Designing a nanobody against an archaeal DUF424 family protein

The surface that this nanobody covered on its target, a DUF424 family protein from Archaea, included an exposed strand available for backbone pairing, an adjoining hydrophobic patch near the C-terminus, and a polar loop near the N-terminus.

Target sequence: MEGKILVKVHESNRRVIAICDPELLGKKFVDGQFQLDMNPLFYGGEEMSAEELGKLIKSLERAYPSYNIVGKKSIDLCLKNDLISKEGIGKISGIPHAMVF

Starting nanobody: QVQLVESGGGLVQPGGSLRLSCAASGFLSDFIYMGWYRQAPGKQRELVARFLRMTIIYYADSVKGRFTISGDNAKNTVYLQMNSLKPEDTAVYYCNAVKRLSRGSTEEEEYWGQGTQVTVSS

Predicted structure:
Amino acid sequence: MEGKILVKVHESNRRVIAICDPELLGKKFVDGQFQLDMNPLFYGGEEMSAEELGKLIKSLERAYPSYNIVGKKSIDLCLKNDLISKEGIGKISGIPHAMVF
Amino acid sequence: QVQLVESGGGLVQPGGSLRLSCAASGFLSDFIYMGWYRQAPGKQRELVARFLRMTIIYYADSVKGRFTISGDNAKNTVYLQMNSLKPEDTAVYYCNAVKRLSRGSTEEEEYWGQGTQVTVSS
């Protein structure tokens, strides 16, 4: 499970952490009336290893940020870090996604 | 407390294009839903296009392929690009946003803009 994912931290009233698989960046996926839009301005963050992501999640834990997570690799890493549960995972065109509010 | 201001409506011929804008007084990333509804005279308000968490987009069947919703986080503005307009697209278009009140809360707060008229006629 070695691989890099993209992580971007957005500052707002409440910090938003965008996490995605690199190969998804900039793509759009259509599934009936729904579309998954991997906008580079939102998801085009820094490359991080699984270890770096785990450290980031832990360091931000007490700040209660929200997370937008897209892609199998990113979802698997967030599951391993107990950030999300399987029940919270949806799919668009077979691509898993999850949100932490 | 969140204010939504629409602009960009007007009169256009069939086949024409318009771009609606909705400027929000808050951050787009704070919204669970943000998008556009429309209401034609004598009809019920209907959902046109909507972001779920600024990532997943929904389009009504009647506009799919012709309308495109997009966002500019730096300007806290959401757009509706309307192409290949038809007389049946004539309506007041409303910007709508839903925000969760706090972390861990299930309480949501819904906001509406004033509406902007779109008229498609020859």

All structures and effects on binding described here were computed, and none was measured. Numbering runs sequentially along each chain, without an antibody scheme. Target residues are labelled as such, and all others belong to the nanobody.

In the starting model, CDR2 lay along the exposed strand, with the backbones of T55, I57 and Y59 hydrogen-bonded to those of target D37, Q35 and Q33. I32, R53 and R100 gathered around target F101, while F27 and D30 in CDR1 met the target loop at S12 and N13. Each variant was made from and compared with the best design so far, called the reference, which at first was the starting nanobody.

1. On a quick pass, F27K/I56Y/R100W/R103L seemed to hurt predicted binding badly. In the reference, F27 rested on target S12 and N13, I56 on target I92 and H97, R100 on target F101, and R103 on target R14 and Y64. The variant could not be placed reliably, so its contacts were unknown. Tyrosine may have been too bulky at position 56, but any of the four replacements could have contributed.

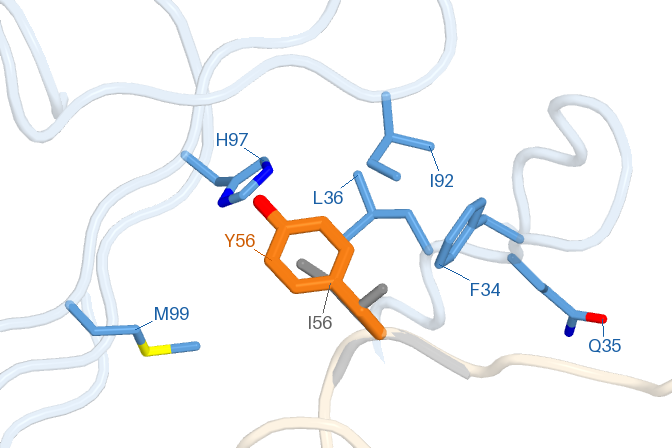
I56Y near target F34, I92 and H97, with the variant laid onto the reference pose (old side chain gray, new one orange, target residues blue). Only one of the repeated predictions is pictured each time, with dashes for its possible hydrogen bonds; only those that persist from model to model count as bonds in the text.

2. The prediction for I57M/Y59I put its effect on binding as unfavorable. Both CDR2 positions had paired with the target strand through their backbones, and I57 also lay against target Q35. No dependable pose emerged for the variant. Isoleucine favors strand conformations, so a flexible methionine at 57 may have loosened the pairing, though its effect could not be separated from that of Y59I.

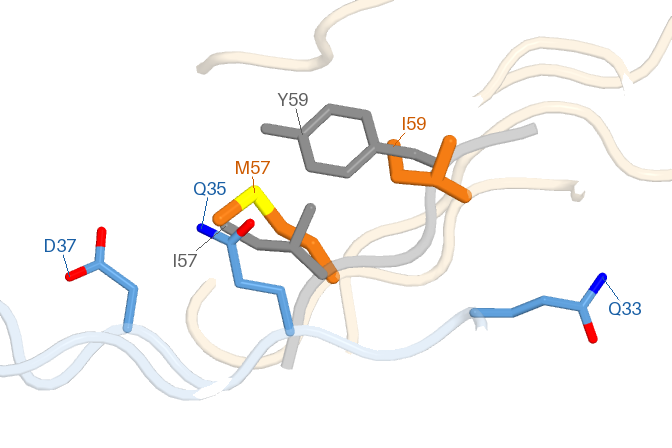
I57M and Y59I beside target Q33, Q35 and D37.

3. Variant R53M/R100K was computed to be affinity-enhancing. In CDR2, M53 packed against target M99 and F101 as arginine had, although the backbone hydrogen bond to target N68 was absent from this model. K100 in CDR3 stayed on target F101, and T55 gained contact with target F42 and a hydrogen bond to target N68. Methionine plausibly suited the greasy patch by covering it without burying a charge, but neither replacement was tested alone. Both were carried forward.

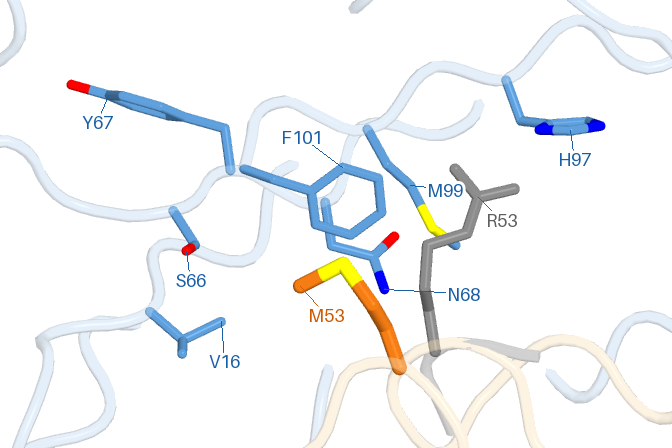
R53M among target N68, M99 and F101.

4. D30L/L52G looked very harmful to modelled binding. D30 had hydrogen-bonded to target S12, N13 and the R14 backbone, whereas leucine, whose side chain cannot make such bonds, only grazed target R14. Glycine at 52 gave up most of the packing on target M99. T55 also left target F42, and Y59 lost a hydrogen bond to target Q33. Stripping a polar anchor and a hydrophobic contact together probably explained the drop.

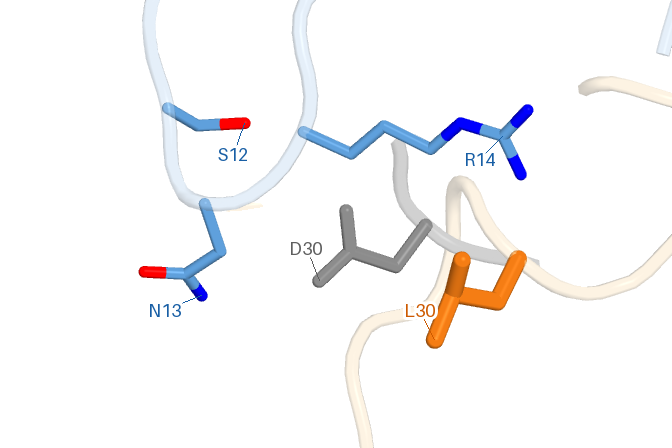
D30L at the target loop of S12, N13 and R14.

5. For F27M/T55Y/Y59S, the expected effect on binding was strongly unfavorable. T55 had occupied a busy spot, pairing with the backbone of target D37, touching target F42 and Y43, and hydrogen-bonding to target Y43 and N68. Tyrosine may not have fitted there. That remained a guess, since the variant had no trustworthy pose and had also lost the aromatic rings at 27 and 59.

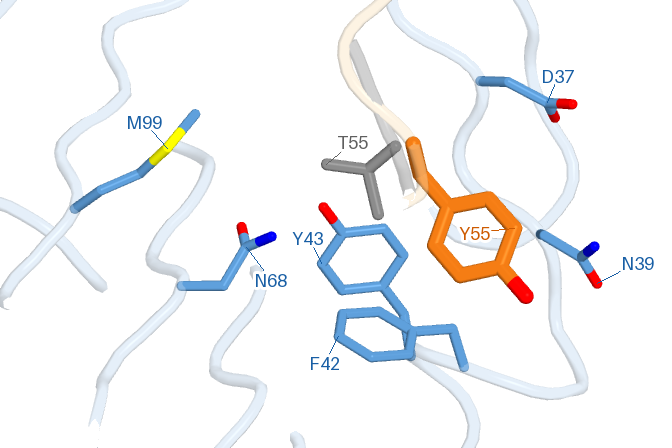
T55Y near target D37, F42, Y43 and N68.

6. Variant I32L/L52R/Y59D was predicted to be sharply affinity-lowering. I32 and L52 had covered target F101 and M99, respectively, and Y59 had paired with target Q33. The new complex was too uncertain to read contacts from. An arginine beside the hydrophobic patch was one plausible liability, and aspartate, a poor strand former, was another.

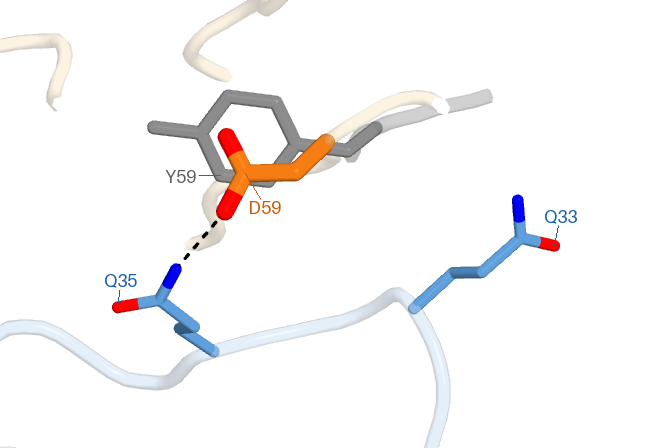
Y59D beside target Q33 and Q35.

7. L52F/Y59D/R103F appeared to weaken predicted binding. F52 made no consistent contact where leucine had met target M99. D59 kept the bonds to target Q33 and added one to target Q35. F103 stayed on target F101 and removed a positive charge near target R14, but lost arginine's packing on target Y64 and its hydrogen bond to the target P65 backbone. Elsewhere, S29 reached target V16, while T55 and I56 slipped off target F42 and M99. The losses apparently outweighed the gains.

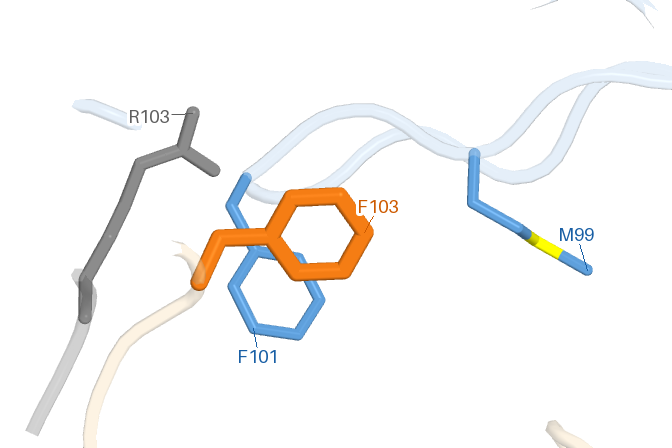
R103F near target M99 and F101, with the old binder laid onto the new pose.

8. The computed effect of S29T/D30N/L52F on binding was favorable. S29 in CDR1 had only brushed target S12 and V16, while T29 packed against target F42. N30 kept the hydrogen bonds to target S12 and the R14 backbone but dropped the one to target N13. This time F52 covered both target M99 and F101, suggesting that its fit depended on its surroundings. The added nonpolar packing may have more than repaid the contacts that T55 and I56 lost with target F42 and M99. All three replacements entered the reference.

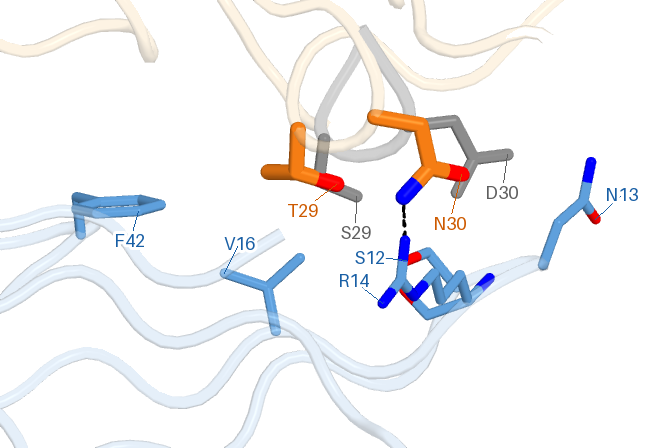
D30N and S29T near target S12, N13, R14 and F42.

9. Variant I32V/I57P was modelled as strongly affinity-lowering. I32 had touched target F101, and I57 had paired with target Q35, but the variant found no convincing placement. Proline lacks a backbone NH and distorts strands, which made it the likelier culprit, although the shorter valine could also have cost some packing.

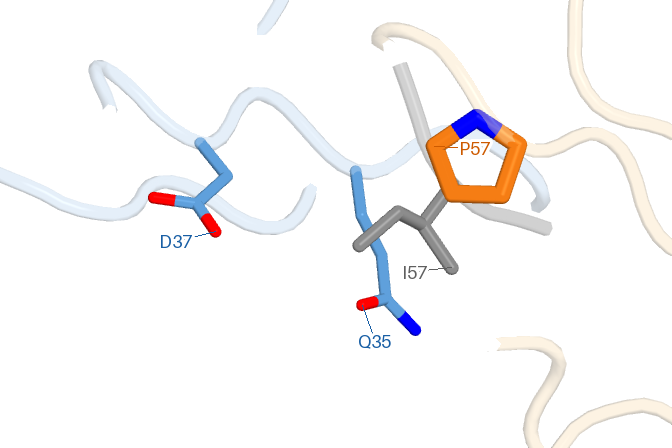
I57P opposite target Q35 and D37.

10. F27Y/M53F/T55N seemed to set predicted binding back a long way. Locally, little looked amiss: Y27 stayed on target S12 and N13, F53 added packing on target N68, and N55 kept threonine's hydrogen bonds while reaching target L36. R103 also gained contact with target F101. However, T29 left target F42, and N30 lost its bonds to target S12 and R14. The larger side chains may have nudged CDR1 out of position.

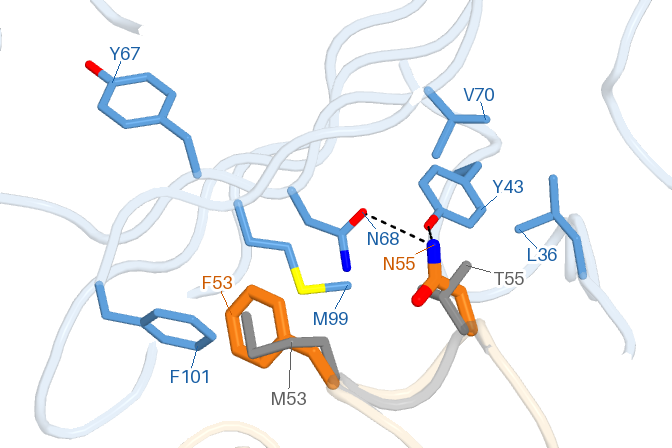
T55N and M53F among target L36, Y43, N68, M99 and F101.

11. The prediction for N30D/S102R showed essentially no effect on binding. D30 kept the hydrogen bond to target S12 and traded the one to the target R14 backbone for bonding and packing with target N13. Position 102 in CDR3 had no lasting contact as either serine or arginine. The target loop thus seemed to accept either aspartate or asparagine at nanobody position 30. The reference stayed unchanged.

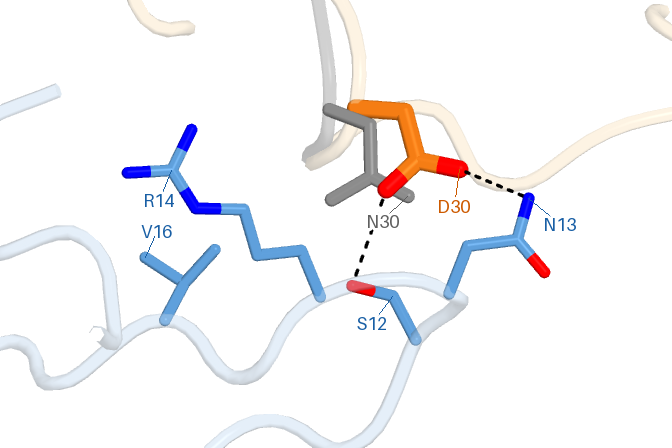
N30D beside target S12, N13 and R14.

12. Variant N30I/I32W/T55S/I57F was expected to lower affinity. I30 lost asparagine's hydrogen bonds to the target loop. W32 stayed on target F101, S55 preserved threonine's contacts, and F57 kept the strand pairing while also touching target D37. Elsewhere, I56 and R103 gained packing on target M99 and F101, but T29 left target F42 and Y59 lost a bond to target Q33. As with D30L, a nonpolar residue facing a polar loop was a reasonable suspect.

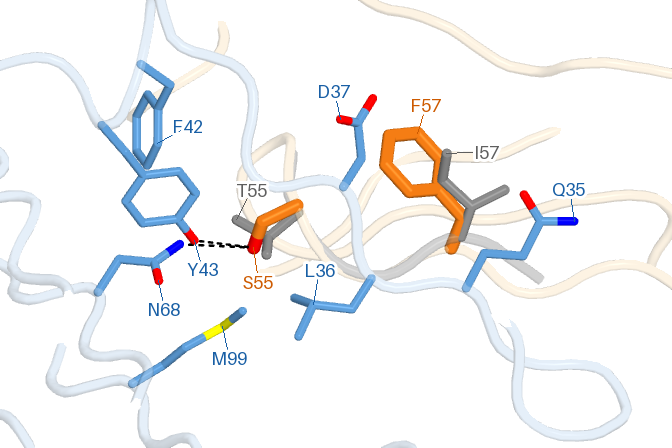
T55S and I57F near target Q35, D37, Y43 and N68.

13. F27V/Y59D/K100R appeared to do heavy damage to computed binding. The small V27 scarcely reached target S12, where phenylalanine had covered target S12 and N13, and N30 lost its bond to the target R14 backbone. D59 retained the strand pairing but swapped the additional bond to target Q33 for one to target Q35. R100 sat on target F101 as lysine had. A looser CDR1 and a poorer strand residue could both have contributed.

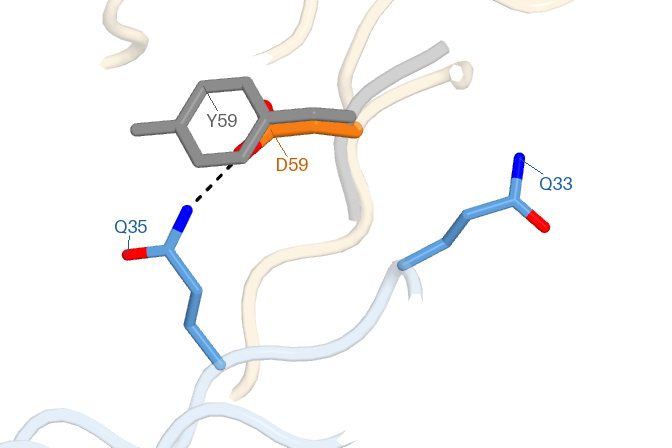
Y59D alongside target Q33 and Q35.

14. For T29W/N30Q/T55Y, the modelled effect on binding was highly unfavorable. All three replacements enlarged compact residues that had engaged the target: T29 at target F42, N30 at the polar loop, and T55 among target D37, Y43 and N68. As in the earlier variant containing T55Y, no reliable complex resulted. That was consistent with crowding at 55 without proving it.

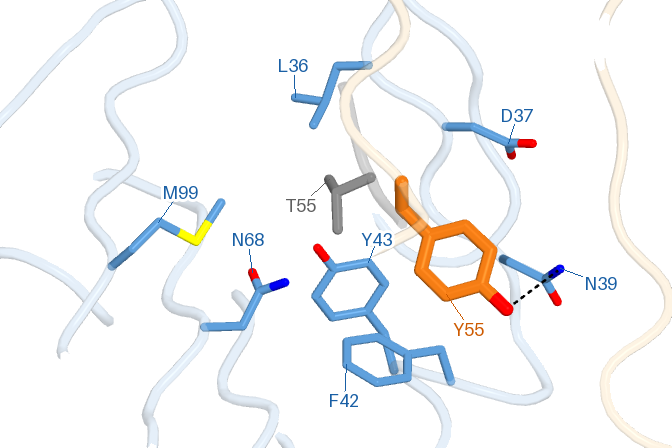
T55Y among target L36, D37, Y43 and N68.

15. Variant M34L/L101P/S102Y/E109Y was predicted to be strongly affinity-enhancing. None of the four original residues had made steady contact. Afterwards, P101 and Y102 only skimmed target R14, while L34 and Y109 still had no regular partner. The gains came elsewhere: the K100 backbone bonded to target R14, R103 bonded to the target P65 backbone, and T55 met target M99. Proline restricts backbone motion and may have helped hold CDR3 in a useful shape, but direct contacts did not explain so large a gain. All four were carried forward.

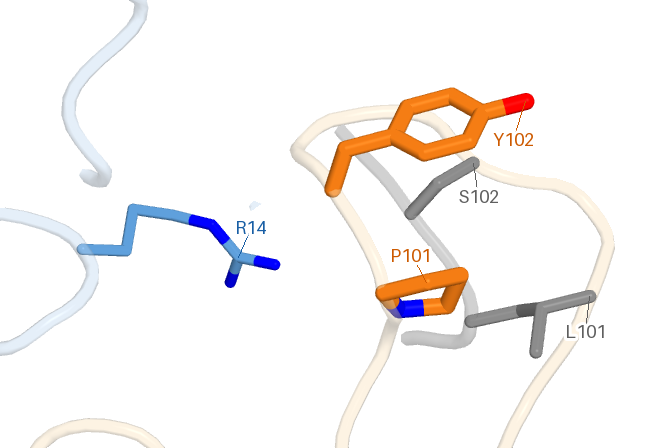
S102Y and L101P next to target R14.

16. T29L/N30D/P101L/Y102R seemed to hurt predicted binding. CDR1 remained well engaged, with L29 touching target H10 as well as F42, and D30 bonding to target S12 and N13, though no longer to target R14. L101 and R102 had no consistent contact, and T55 shifted from target M99 to F42. The hydrogen bonds recently gained by K100 and R103 both vanished, supporting the idea that positions 101 and 102 helped arrange their neighbors.

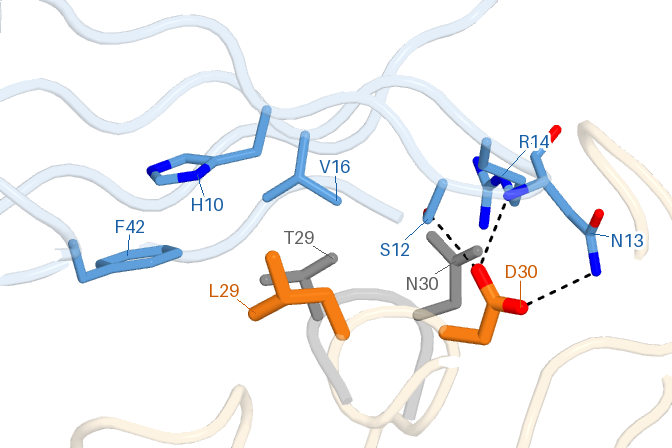
N30D and T29L near target H10, S12, N13 and F42.

17. The calculation for M53N/Y59H gave a very unfavorable effect on binding. N53 still touched target M99 and F101 and kept the backbone bond to target N68. H59 held the strand pairing but lost the additional bond to target Q33. N30 lost its bond to the target N13 backbone, and T55 and R103 came off target M99 and V100. A polar amide probably paid a price for shedding water against the hydrophobic patch, although Y59H might have shared the blame.

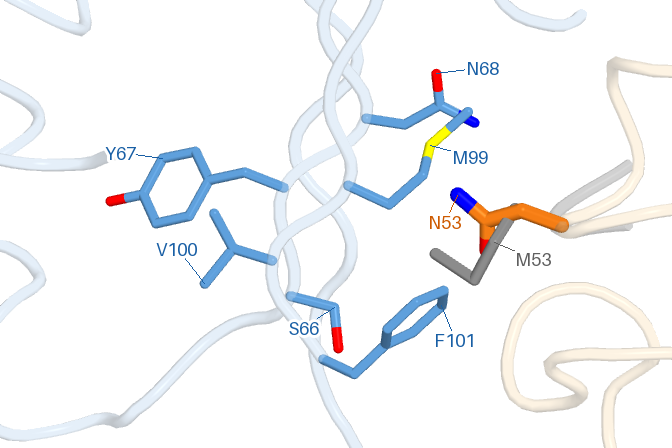
M53N among target N68, M99, V100 and F101.

18. Variant I56L/Y102F was computed to be affinity-lowering. L56 stayed on target I92 but exchanged target H97 for F34. F102, like tyrosine, made only glancing contact with target R14, and T29 gained packing on target H10 and V16. The contacts offered no clear explanation, though isoleucine's branching or tyrosine's hydroxyl may have mattered.

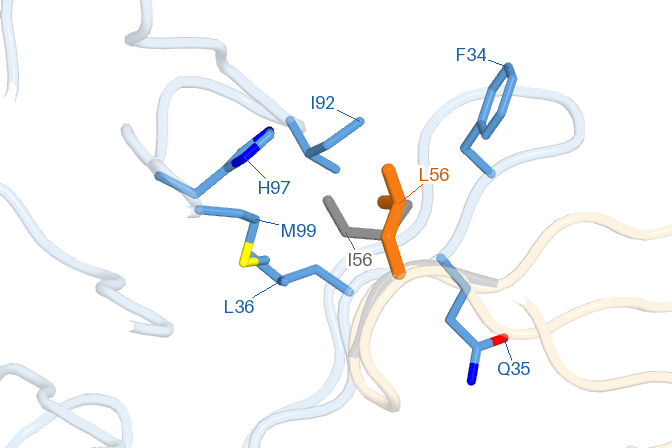
I56L near target F34, I92 and H97.

19. F27L/T55M/Y59L/R103T looked severely damaging to predicted binding. It altered all three CDRs: F27 at the polar loop, T55 and Y59 on the paired strand, and R103, which had spanned target R14, Y64, V100 and F101 while bonding to the target P65 backbone. The variant's placement was too uncertain to interpret. Methionine may have been too long at 55, and threonine too short at 103.

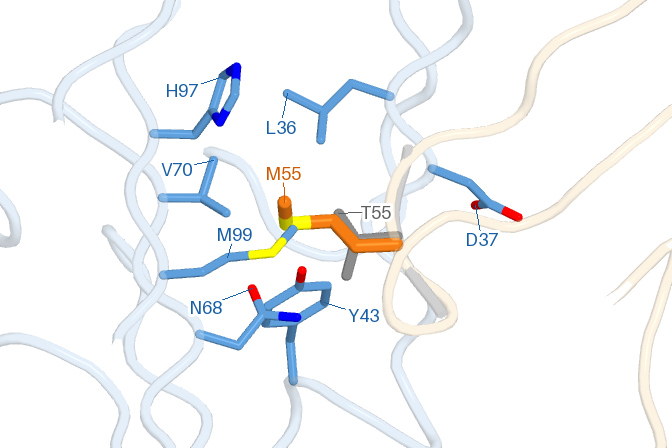
T55M among target L36, Y43, N68 and M99.

The best design was variant 15, which carried S29T/D30N/M34L/L52F/R53M/R100K/L101P/S102Y/E109Y relative to the start. Its interface was modelled with confidence, and its predicted binding was far better than that of the starting nanobody.

Final sequence: QVQLVESGGGLVQPGGSLRLSCAASGFLTNFIYLGWYRQAPGKQRELVARFFMMTIIYYADSVKGRFTISGDNAKNTVYLQMNSLKPEDTAVYYCNAVKKPYRGSTEEYEYWGQGTQVTVSS

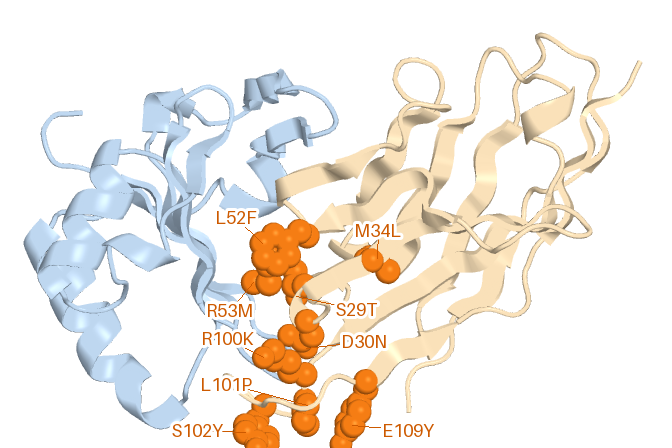
The whole final complex, with the target pale blue, the nanobody pale orange and the side chains that differ from the start shown as orange spheres.

Because replacements always came in groups, the preferences at single positions remained inferences. The predictions favored a CDR2 strand paired with target Q33, Q35 and D37. It had a small, hydrogen-bonding threonine at 55 facing target Y43 and N68, branched isoleucines at 56 and 57, and tyrosine at 59. Every variant that changed one of these four fared worse. Y58, D61 and K64 added hydrogen bonds around target G32 and Q33 but were never varied.

Over target M99 and F101, the predictions favored nonpolar cover from I32, F52 and M53, with K100 alongside. At the target loop of S12 to R14, they favored phenylalanine at 27 and a short hydrogen-bonding residue, asparagine or aspartate, at 30, while nearby T29 rested on target F42. In CDR3, they favored a long arginine at 103 reaching the target P65 backbone, apparently supported by P101 and Y102. The changes to avoid, on these predictions, were bulk at 55, proline or aspartate in the paired strand, polar or charged side chains at 52 and 53, nonpolar ones at 30, and the loss of arginine at 103.